The target is a PapC-like C-terminal domain-containing protein from Acetobacteraceae, and the sequence studied here may be a single domain of it. Its name links it to PapC, the outer-membrane usher through which some bacteria assemble pili. The binder is a nanobody, a single antibody domain of 125 residues that meets its target mainly through three loops, CDR1, CDR2 and CDR3. Both chains are numbered sequentially from their first residue, so the nanobody numbers do not follow an antibody scheme.

Target sequence: MAATPLAFAQDRRPHPFMLMNLGPEAVVGVELSPAGEQRYGPSLIGRIELPAGSALHLTPPARFDCIADLRVRFADGRVEEHAREDLCQAQRVLRVPSAPR

Starting nanobody sequence: DVQLVESGGGLVQPGGSLRLSCAASGRTISDDVMGWFRQAPGKAREFVVAIAPGVTLLDAVSLEGRFTISRDNAKNTVYLQINSLRPEDTAVYYCASRSSRSTRRSFSEGAVDYWGQGTLVTVSS

The predicted pose of the binder on its target:
């Protein structure tokens, strides 16, 4: 058993979430930063891209902060940021791009 | 020599379920992108679902959670669970892999390194 003192008393840990790509461009990167810190890590989808019209189940790092900034990068170079996402809320669905034209 | 061998196809009634298996040999698949494609009669082969370490890729519009991929690294095998089967799911289902050493990021037909022979799923109308 890991020596994480909160694992039994609190159920606040990141959960897998679904990312739906509703736009025309593939998603080529999904990165996390602790909220407000502008310290984005490696892409959660590093070896695969998410094509238009498809969805992806992503598992955040197990000990990542619950409140995080999420960055979605598209094949055409666009970047979409989602500030203060609650990674510890179960069964989240994030639909991108968030502001279709 | 790498082989992907599918099994578990067959005839089912609408609303039924099937679990397809893809046993890999000649290569350890734990770090590969593994997935399933299908080809319905008279149609092009289309992507269904894929799995990579920490990631599952789904076709959200057409599949709506009816298709679940899983991987058993100890058995070097991937599975496709298909629930709530519909007549339009009738197709030959192919296991596919892209090597962990590939520089490709897509999991399209052209990015696949190895194909299985396919297993037929028939959903009676």
């Amino acid at each position: 058993m890991a020596a994480t003192p909160l694992a039994f008393a609190q159920d606040r840990r990141p959960h897998p979430f679904m990312l739906m790509n509703l736009g025309p461009e593939a998603v080529v990167g999904v990165e996390l930063s602790p909220a407000g810190e502008q310290r984005y890590g490696p892409s959660l989808i590093g070896r695969i891209e998410l094509p238009a019209g498809s969805a992806l189940h992503l598992t955040p790092p197990a000990r990542f902060d619950c409140i995080a900034d999420l960055r979605v990068r598209f094949a055409d170079g666009r970047v979409e940021e989602h500030a203060r996402e609650d990674l510890c809320q179960a069964q989240r669905v994030l639909r991108v791009p968030s502001a279709p034209r | 020599d790498v082989q992907l061998v599918e099994s578990g196809g067959g005839l089912v009634q609408p609303g039924g379920s099937l679990r397809l298996s893809c046993a890999a040999s000649g290569r350890t698949i734990s770090d590969d992108v593994m997935g399933w494609f299908r080809q319905a009669p008279g149609k092009a082969r289309e992507f269904v679902v894929a799995i990579a370490p920490g990631v599952t890729l789904l076709d959200a519009v057409s599949l709506e959670g009816r298709f679940t991929i899983s991987r058993d690294n100890a058995k070097n095998t991937v599975y496709l669970q298909i629930n709530s089967l519909r007549p339009e799911d009738t197709a030959v289902y192919y296991c596919a892999s892209r090597s962990s050493r590939s520089t490709r990021r897509s999991f399209s037909e052209g990015a696949v390194d190895y194909w299985g022979q396919g297993t037929l799923v028939t959903v009676s109308s």

No experiment stands behind what follows: the structures, and the verdicts on each change, are all computed rather than measured.

The site on the target combines strand and loop. Met18, Met20, Val28 and the run from Gly53 to Leu58 lie in strands, while the stretch from Leu44 to Pro51, together with Thr59, lies in loops. Much of this surface is nonpolar, but Arg47 and Glu49 bring opposite charges into the loop and His57 adds a polar ring to the strand. In the starting model, CDR2 of the nanobody runs along the target's strand. Binder Thr56 and Leu58 form backbone-to-backbone hydrogen bonds with target His57 and Ala55, while binder Val55 and Leu57 rest against nonpolar target side chains. Binder Val33, in CDR1, sits against target Ile48. In CDR3, the side chains of binder Arg98 and Arg105 bond to the target's loop backbone, and binder Ser106 lies against Glu49.

The first design carries the swap T103N, in CDR3. Thr103 has no steady contact with the target in the starting model. For the binder carrying T103N, the association with the target is predicted to be favored over the starting design, and the swap is kept. The backbone of Asn103 now forms a hydrogen bond to target Arg47. Elsewhere, binder Leu63 comes to rest on Met18 and Ala55, and binder Arg105 on Glu49. Since the new bond comes from the backbone, the contacts do not show what the asparagine side chain itself contributes.

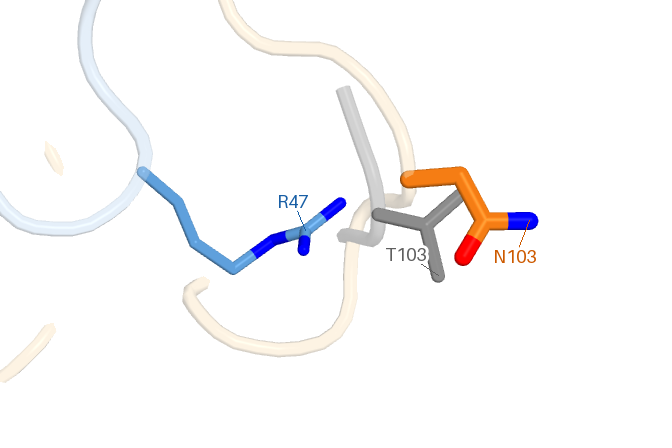
Close-up of T103N with target residue Arg47, showing the old side chain in gray, the new one in orange and the target in blue. The close-ups each come from a single predicted structure, whose polar contacts are dashed; the text follows the consensus of the predictions, so the two can differ.

The next design adds S102D, one position earlier in CDR3. In the best design so far, the backbone of Ser102 forms a hydrogen bond to target Arg47. The binder with S102D is predicted to underperform the best design so far by a wide margin, and serine stays. The model no longer places the binder with confidence, so no new contacts can be read. A negative charge near Arg47 might have been expected to help, and the contacts do not explain why it fails to.

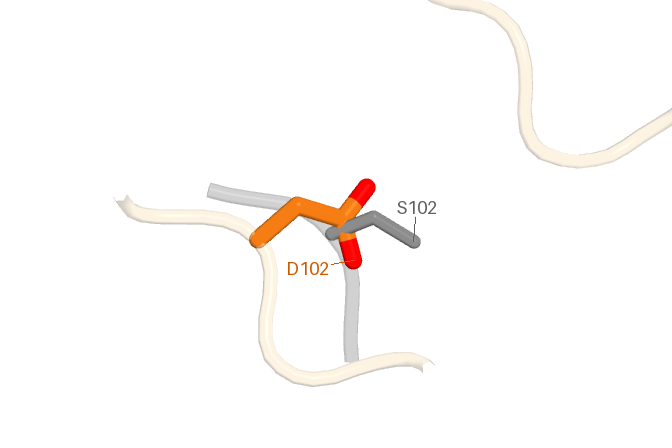
Close-up of S102D, with no target residue close enough to be drawn.

V33Y moves to CDR1, where Val33 lies against target Ile48. The predicted effect of V33Y on binding is strongly negative, and valine is retained. The binder's placement becomes uncertain, leaving no dependable contacts for Tyr33. A likely reason is size: tyrosine is much bulkier than valine, and the space beside Ile48 may not admit it.

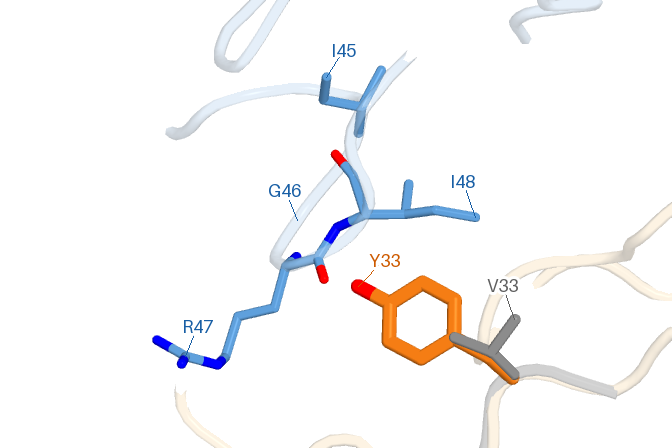
Close-up of V33Y, laid onto the earlier design's pose, with target residues Ile45, Gly46, Arg47 and Ile48.

In CDR2, L58D replaces a leucine whose backbone pairs with that of target Ala55. The L58D variant, modelled in complex with the target, is seemingly a much weaker binder than the best design so far, and the swap is dropped. No trustworthy arrangement remains from which to read the contacts of Asp58. The probable difficulty is charge, since aspartate puts a negative group where leucine had offered a nonpolar one, close to Ala55 and Met18.

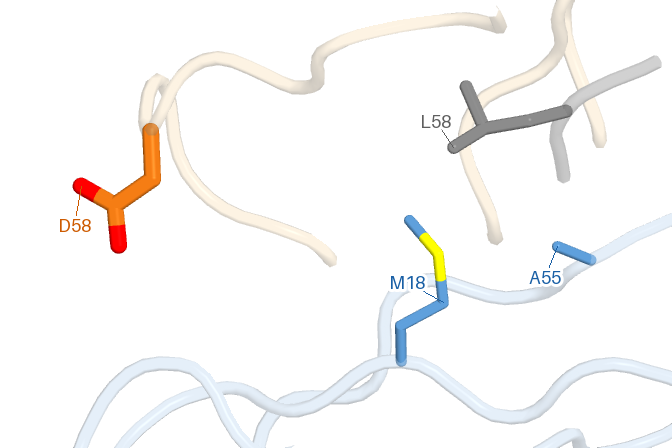
Close-up of L58D, laid onto the earlier design's pose, with target residues Met18 and Ala55.

The neighboring position is tested with L57E. Leu57 nestles among three nonpolar target residues, Ile48, Leu50 and Leu56. For the binder carrying L57E, the association with the target is predicted to be strongly disfavored relative to the best design so far, which keeps its leucine. The pose is too uncertain to assign contacts to Glu57. Glutamate is charged and prefers water, so it is probably a poor substitute in such nonpolar company.

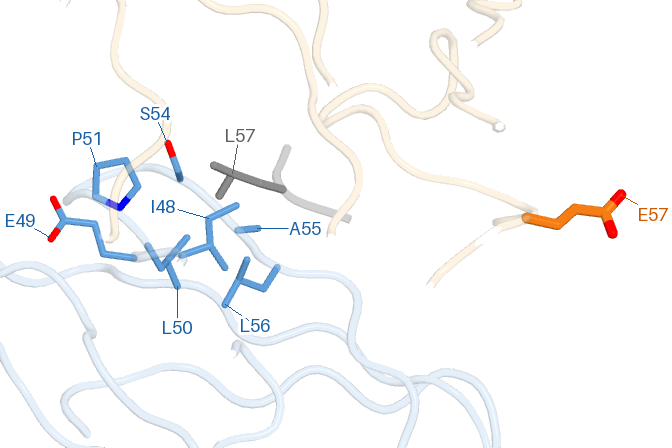
Close-up of L57E, laid onto the earlier design's pose, with target residues Ile48 to Pro51 and Ser54 to Leu56.

V55T is a subtler swap, because threonine and valine are nearly the same size and shape. Val55, also in CDR2, touches target Ile45, Leu56 and Leu58. The binder with V55T is predicted to fall far short of the best design so far, and valine stays. Again the model gives no reliable placement for the new residue. With size almost unchanged, the likeliest cause is polarity: threonine brings a hydroxyl group to a spot lined by nonpolar side chains.

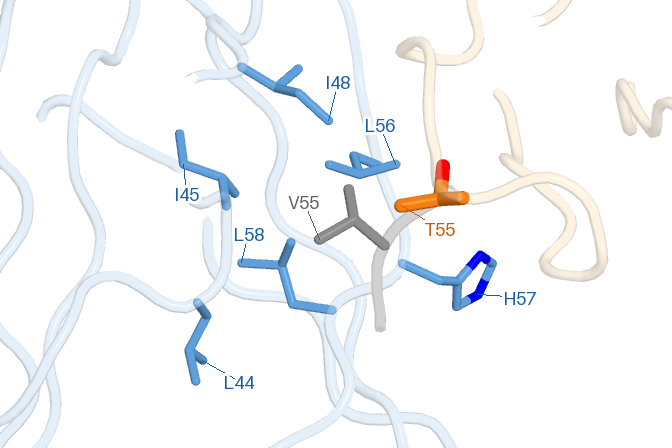
Close-up of V55T with target residues Leu44, Ile45, Ile48, Leu56, His57 and Leu58.

L58F returns to position 58, this time with a side chain that is nonpolar but larger and aromatic. The leucine it replaces pairs through its backbone with target Ala55. The predicted effect of L58F on binding is negative, though not drastically so, and leucine remains. Phe58 keeps the backbone pairing and lies against Ala55, Leu56 and His57. More contact does not bring a better prediction here, perhaps because the larger ring fits less comfortably than leucine.

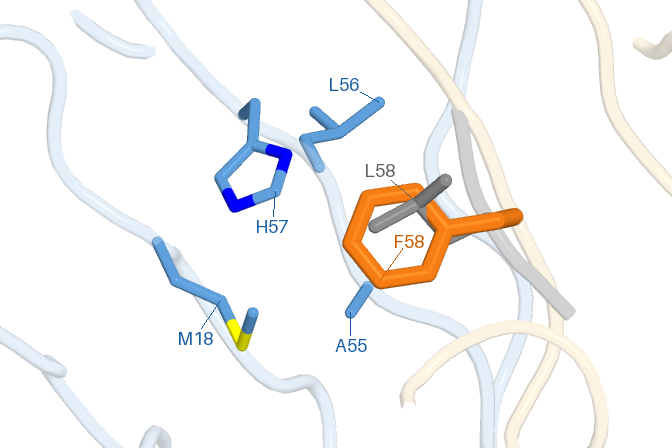
Close-up of L58F with target residues Met18, Ala55, Leu56 and His57.

L57G removes the side chain at position 57 altogether, and with it the leucine's contacts to target Ile48, Leu50 and Leu56. The L57G variant, modelled in complex with the target, is seemingly a far weaker binder than the best design so far, and it is set aside. The interface is not confidently placed, so nothing can be said of what Gly57 touches. Glycine has no side chain with which to fill the space leucine occupied, which is the simplest explanation.

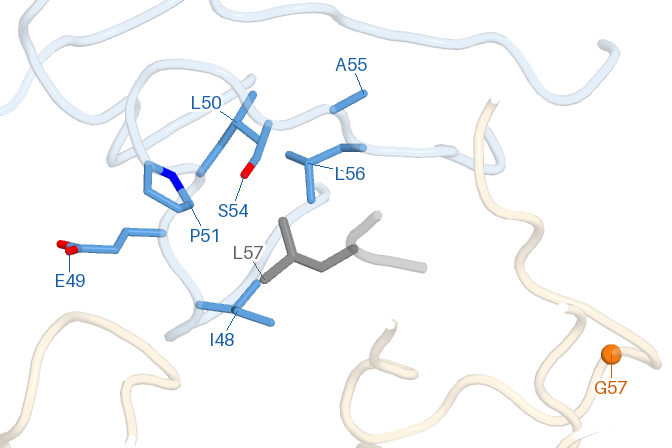
Close-up of L57G, laid onto the earlier design's pose, with target residues Ile48 to Pro51 and Ser54 to Leu56.

D59N, at the next position after Leu58, exchanges a negatively charged side chain for a neutral one of almost equal size. Asp59 only grazes target Ser54. For the binder carrying D59N, the association with the target is predicted to be favored over the best design so far, and Asn59 joins Asn103 in the design carried forward. The contact with Ser54 remains just as slight, while two others disappear from the model: binder Val55 against Ile45, and binder Arg105 against Glu49. The contacts therefore do not account for the gain. Loss of the negative charge may matter, but that is only a guess.

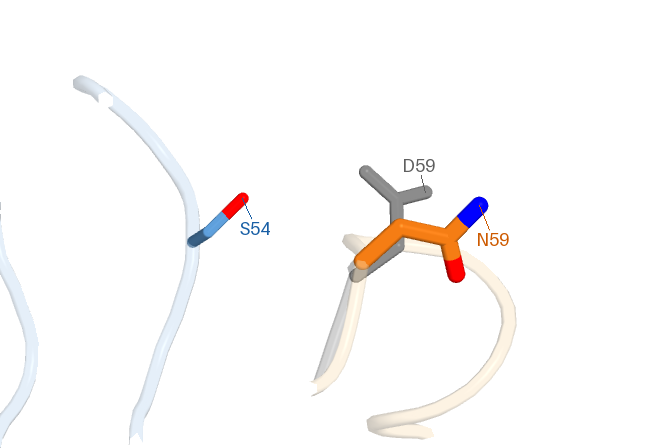
Close-up of D59N with target residue Ser54.

R98Y turns to CDR3, where the side chain of Arg98 hydrogen-bonds to the backbone of target Arg47. The binder with R98Y is predicted to underperform the best design so far badly, and arginine stays. No confident arrangement survives for Tyr98. Tyrosine is neutral and differently shaped, and it probably cannot replace the bond that arginine makes.

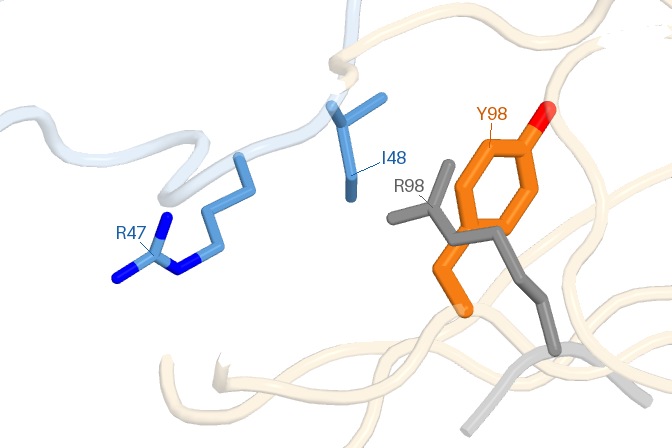
Close-up of R98Y with target residues Arg47 and Ile48.

R98G tests the same position by deleting the side chain, and so the means of bonding to the backbone of target Arg47. The predicted effect of R98G on binding is strongly negative, and Arg98 is kept once more. The binder's position is again unclear, with no contacts to report. Glycine has no side chain to form the lost hydrogen bond, which offers a plausible reason.

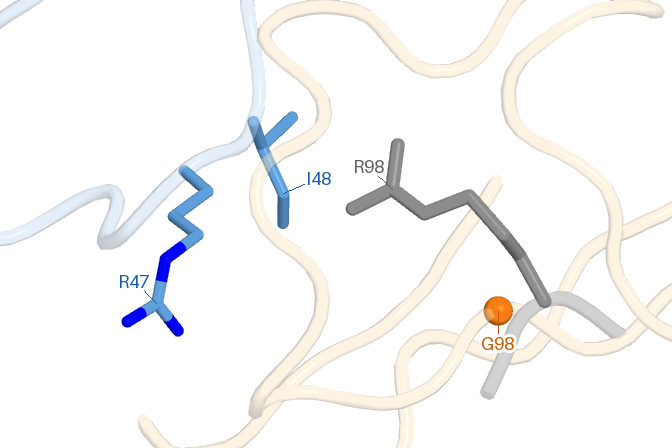
Close-up of R98G with target residues Arg47 and Ile48.

T56S makes a small change in the middle of CDR2. Thr56 pairs with target His57, backbone to backbone. The T56S variant, modelled in complex with the target, is seemingly a weaker binder than the best design so far, and threonine stays for now. Ser56 preserves the pairing with His57, so the listed contacts do not reveal what is lost. Serine is one methyl group smaller than threonine, and that missing nonpolar bulk may be the cause.

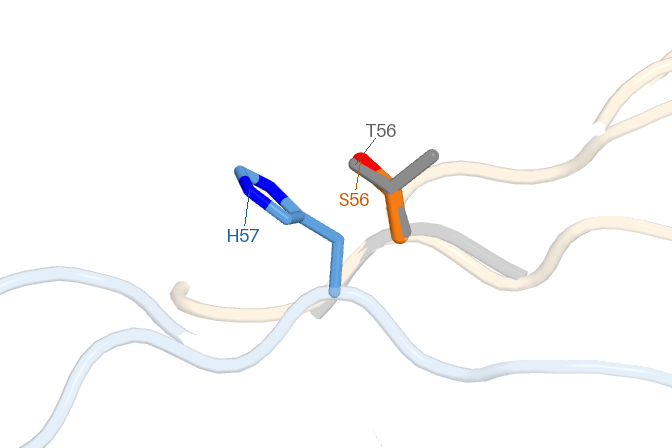
Close-up of T56S with target residue His57.

T56I goes the other way at this position, replacing threonine with a larger, wholly nonpolar side chain. The starting contact is the same backbone pairing with target His57. For the binder carrying T56I, the association with the target is predicted to be favored over the best design so far, and Ile56 is carried forward with Asn59 and Asn103. The pairing with His57 is unchanged, and binder Arg105 once more lies against Glu49. Isoleucine's added nonpolar bulk probably helps, although no direct side-chain contact with the target is seen.

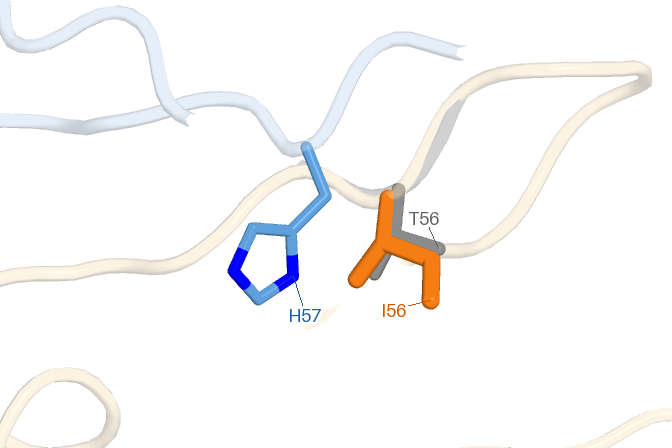
Close-up of T56I with target residue His57.

L58E brings another acid to position 58, one carbon longer than aspartate. Leu58 still pairs through its backbone with target Ala55. The binder with L58E is predicted to underperform the best design so far by a large margin, and the swap is rejected. Glu58 keeps that pairing, adds a hydrogen bond to His57 and lies against it, while binder Leu63 loses its contact with Met18. The new polar contact evidently does not compensate in the prediction, presumably because a charged group suits these nonpolar surroundings poorly.

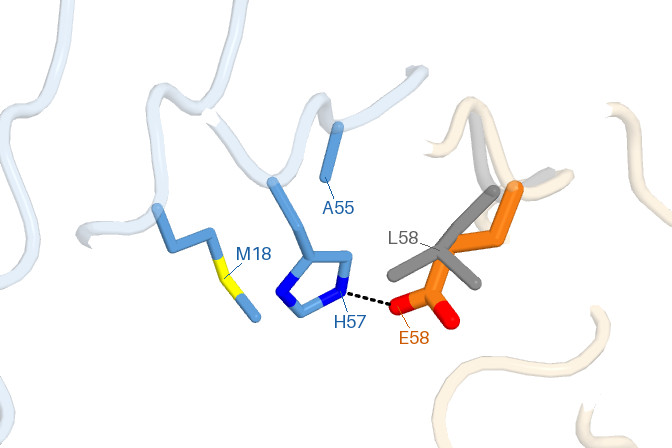
Close-up of L58E with target residues Met18, Ala55 and His57.

I56R places a long, positively charged side chain at the position now held by isoleucine, whose backbone pairs with that of target His57. The predicted effect of I56R on binding is strongly negative, and isoleucine stays. The model loses its confident placement of the binder, so the fate of the pairing is unknown. Arginine's charge and length are both likely to be unwelcome where a compact nonpolar side chain does well.

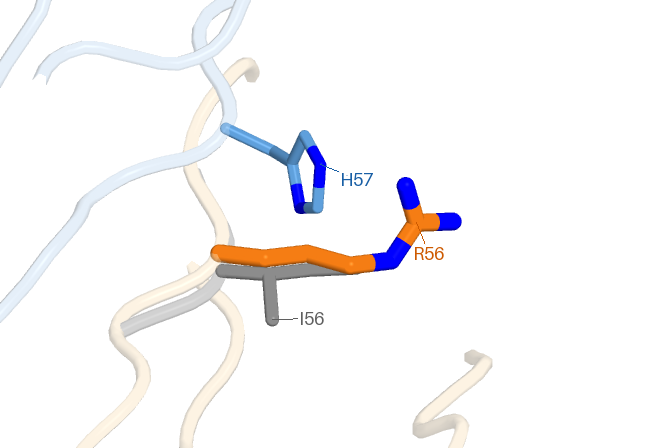
Close-up of I56R with target residue His57.

R105S shortens a CDR3 side chain that does several jobs. Arg105 hydrogen-bonds through its side chain to the backbone of target Val28, pairs backbone to backbone with Glu49, and lies against Glu49 as well. The R105S variant, modelled in complex with the target, is seemingly a weaker binder than the best design so far, and arginine is kept. Ser105 retains the backbone pairing and adds a hydrogen bond to Glu49, but the bond to Val28 is gone. Serine is short and uncharged, so it probably cannot do all that arginine does.

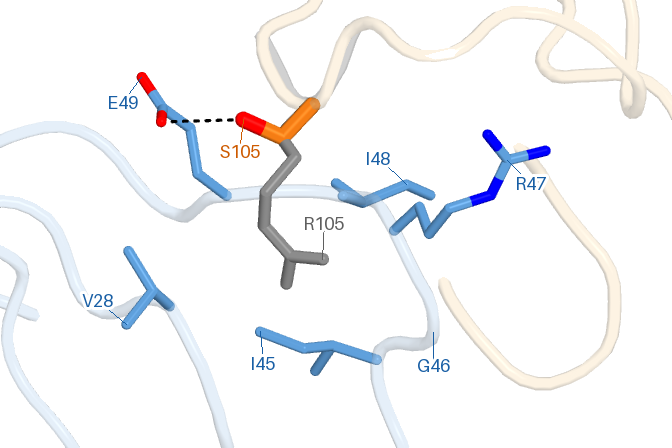
Close-up of R105S with target residues Val28 and Ile45 to Glu49.

R98Y is now tried again, on a binder that also carries Ile56. Arg98 still bonds through its side chain to the backbone of target Arg47. For the binder carrying R98Y, the association with the target is again predicted to be strongly disfavored relative to the best design so far, and arginine stays. As before, Tyr98 has no reliable placement. The change at position 56 does not rescue the swap, which fits the view that tyrosine cannot stand in for arginine's bond.

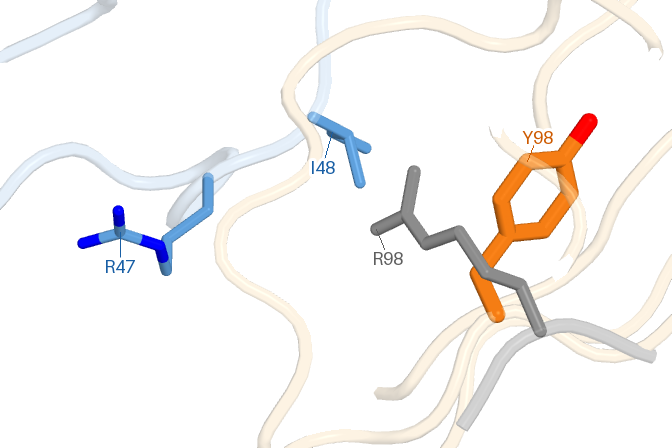
Close-up of R98Y, on the binder carrying Ile56, with target residues Arg47 and Ile48.

R105L keeps a fairly large side chain at position 105 but removes its charge and its capacity to hydrogen-bond. The arginine it replaces contacts target Val28 and Glu49 as described above. The binder with R105L is predicted to fall well below the best design so far, and the swap is not adopted. No confident pose is available for Leu105. A nonpolar side chain is probably a poor partner for the negative charge of Glu49, and it cannot bond to the backbone of Val28.

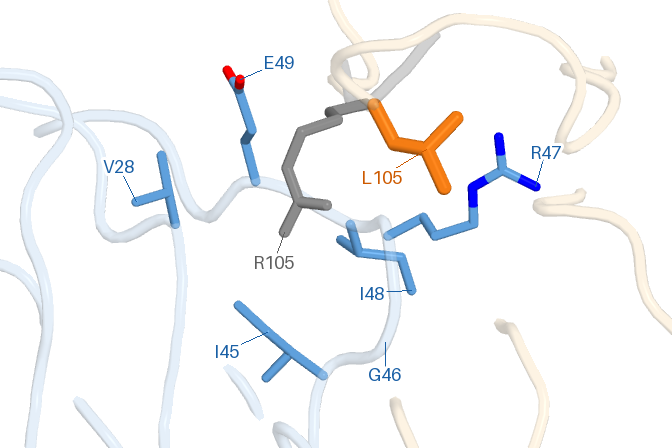
Close-up of R105L with target residues Val28 and Ile45 to Glu49.

I56F exchanges isoleucine for a larger aromatic side chain, again at the residue whose backbone pairs with target His57. The predicted effect of I56F on binding is strongly negative, so Ile56 is retained. Phe56 maintains the pairing and lies against the His57 side chain, but binder Arg105 no longer rests on Glu49. Phenylalanine is nonpolar too, so the likely problem is its size or shape.

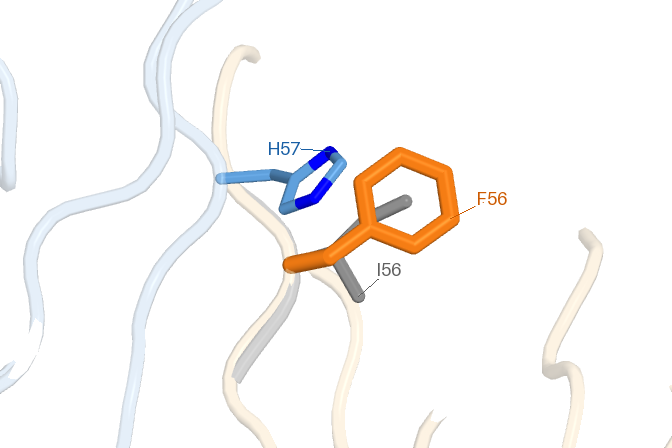
Close-up of I56F with target residue His57.

The best design overall therefore carries T103N, D59N and T56I together, and it is predicted to bind far better than the starting nanobody. Its modelled interface is held with only moderate confidence.

Final nanobody sequence: DVQLVESGGGLVQPGGSLRLSCAASGRTISDDVMGWFRQAPGKAREFVVAIAPGVILLNAVSLEGRFTISRDNAKNTVYLQINSLRPEDTAVYYCASRSSRSNRRSFSEGAVDYWGQGTLVTVSS

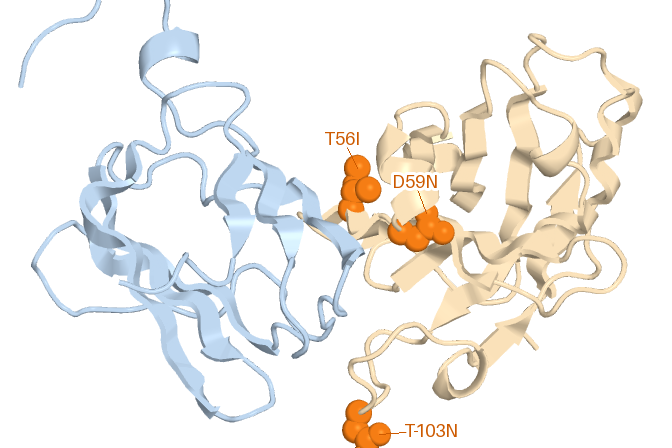
The whole final complex, with the target in pale blue, the binder in pale orange and the side chains that differ from the start as orange spheres.

What this target seems to want is a CDR2 that pairs with its strand and a CDR3 that grips its loop. The predictions favor keeping the nonpolar side chains of CDR2 at their present size. Leucine is preferred at position 57, where both an acid and glycine do badly, and at position 58, where two acids cost far more than phenylalanine. Valine is preferred at position 55 over its polar near-twin, threonine. At position 56, isoleucine is favored over threonine, and threonine over serine, whereas arginine and phenylalanine both fare poorly. A medium-sized nonpolar side chain is the best supported choice there. In CDR1, valine at position 33 is preferred to tyrosine, the only alternative tried.

In CDR3, the predictions favor arginine at positions 98 and 105, where side chains can reach the target's backbone and, at 105, lie beside the acidic Glu49. Serine at 105 is the milder loss and leucine the heavier one. Serine is also preferred to aspartate at position 102, for reasons the contacts leave open. The gains from asparagine at positions 59 and 103 are predicted but poorly explained, so they are better treated as observations about this binder than as general rules. Above all, the predictions advise against putting acids among the nonpolar contacts of CDR2, and against judging a swap by its contacts alone: several variants preserve or even add contacts and are still expected to bind less well.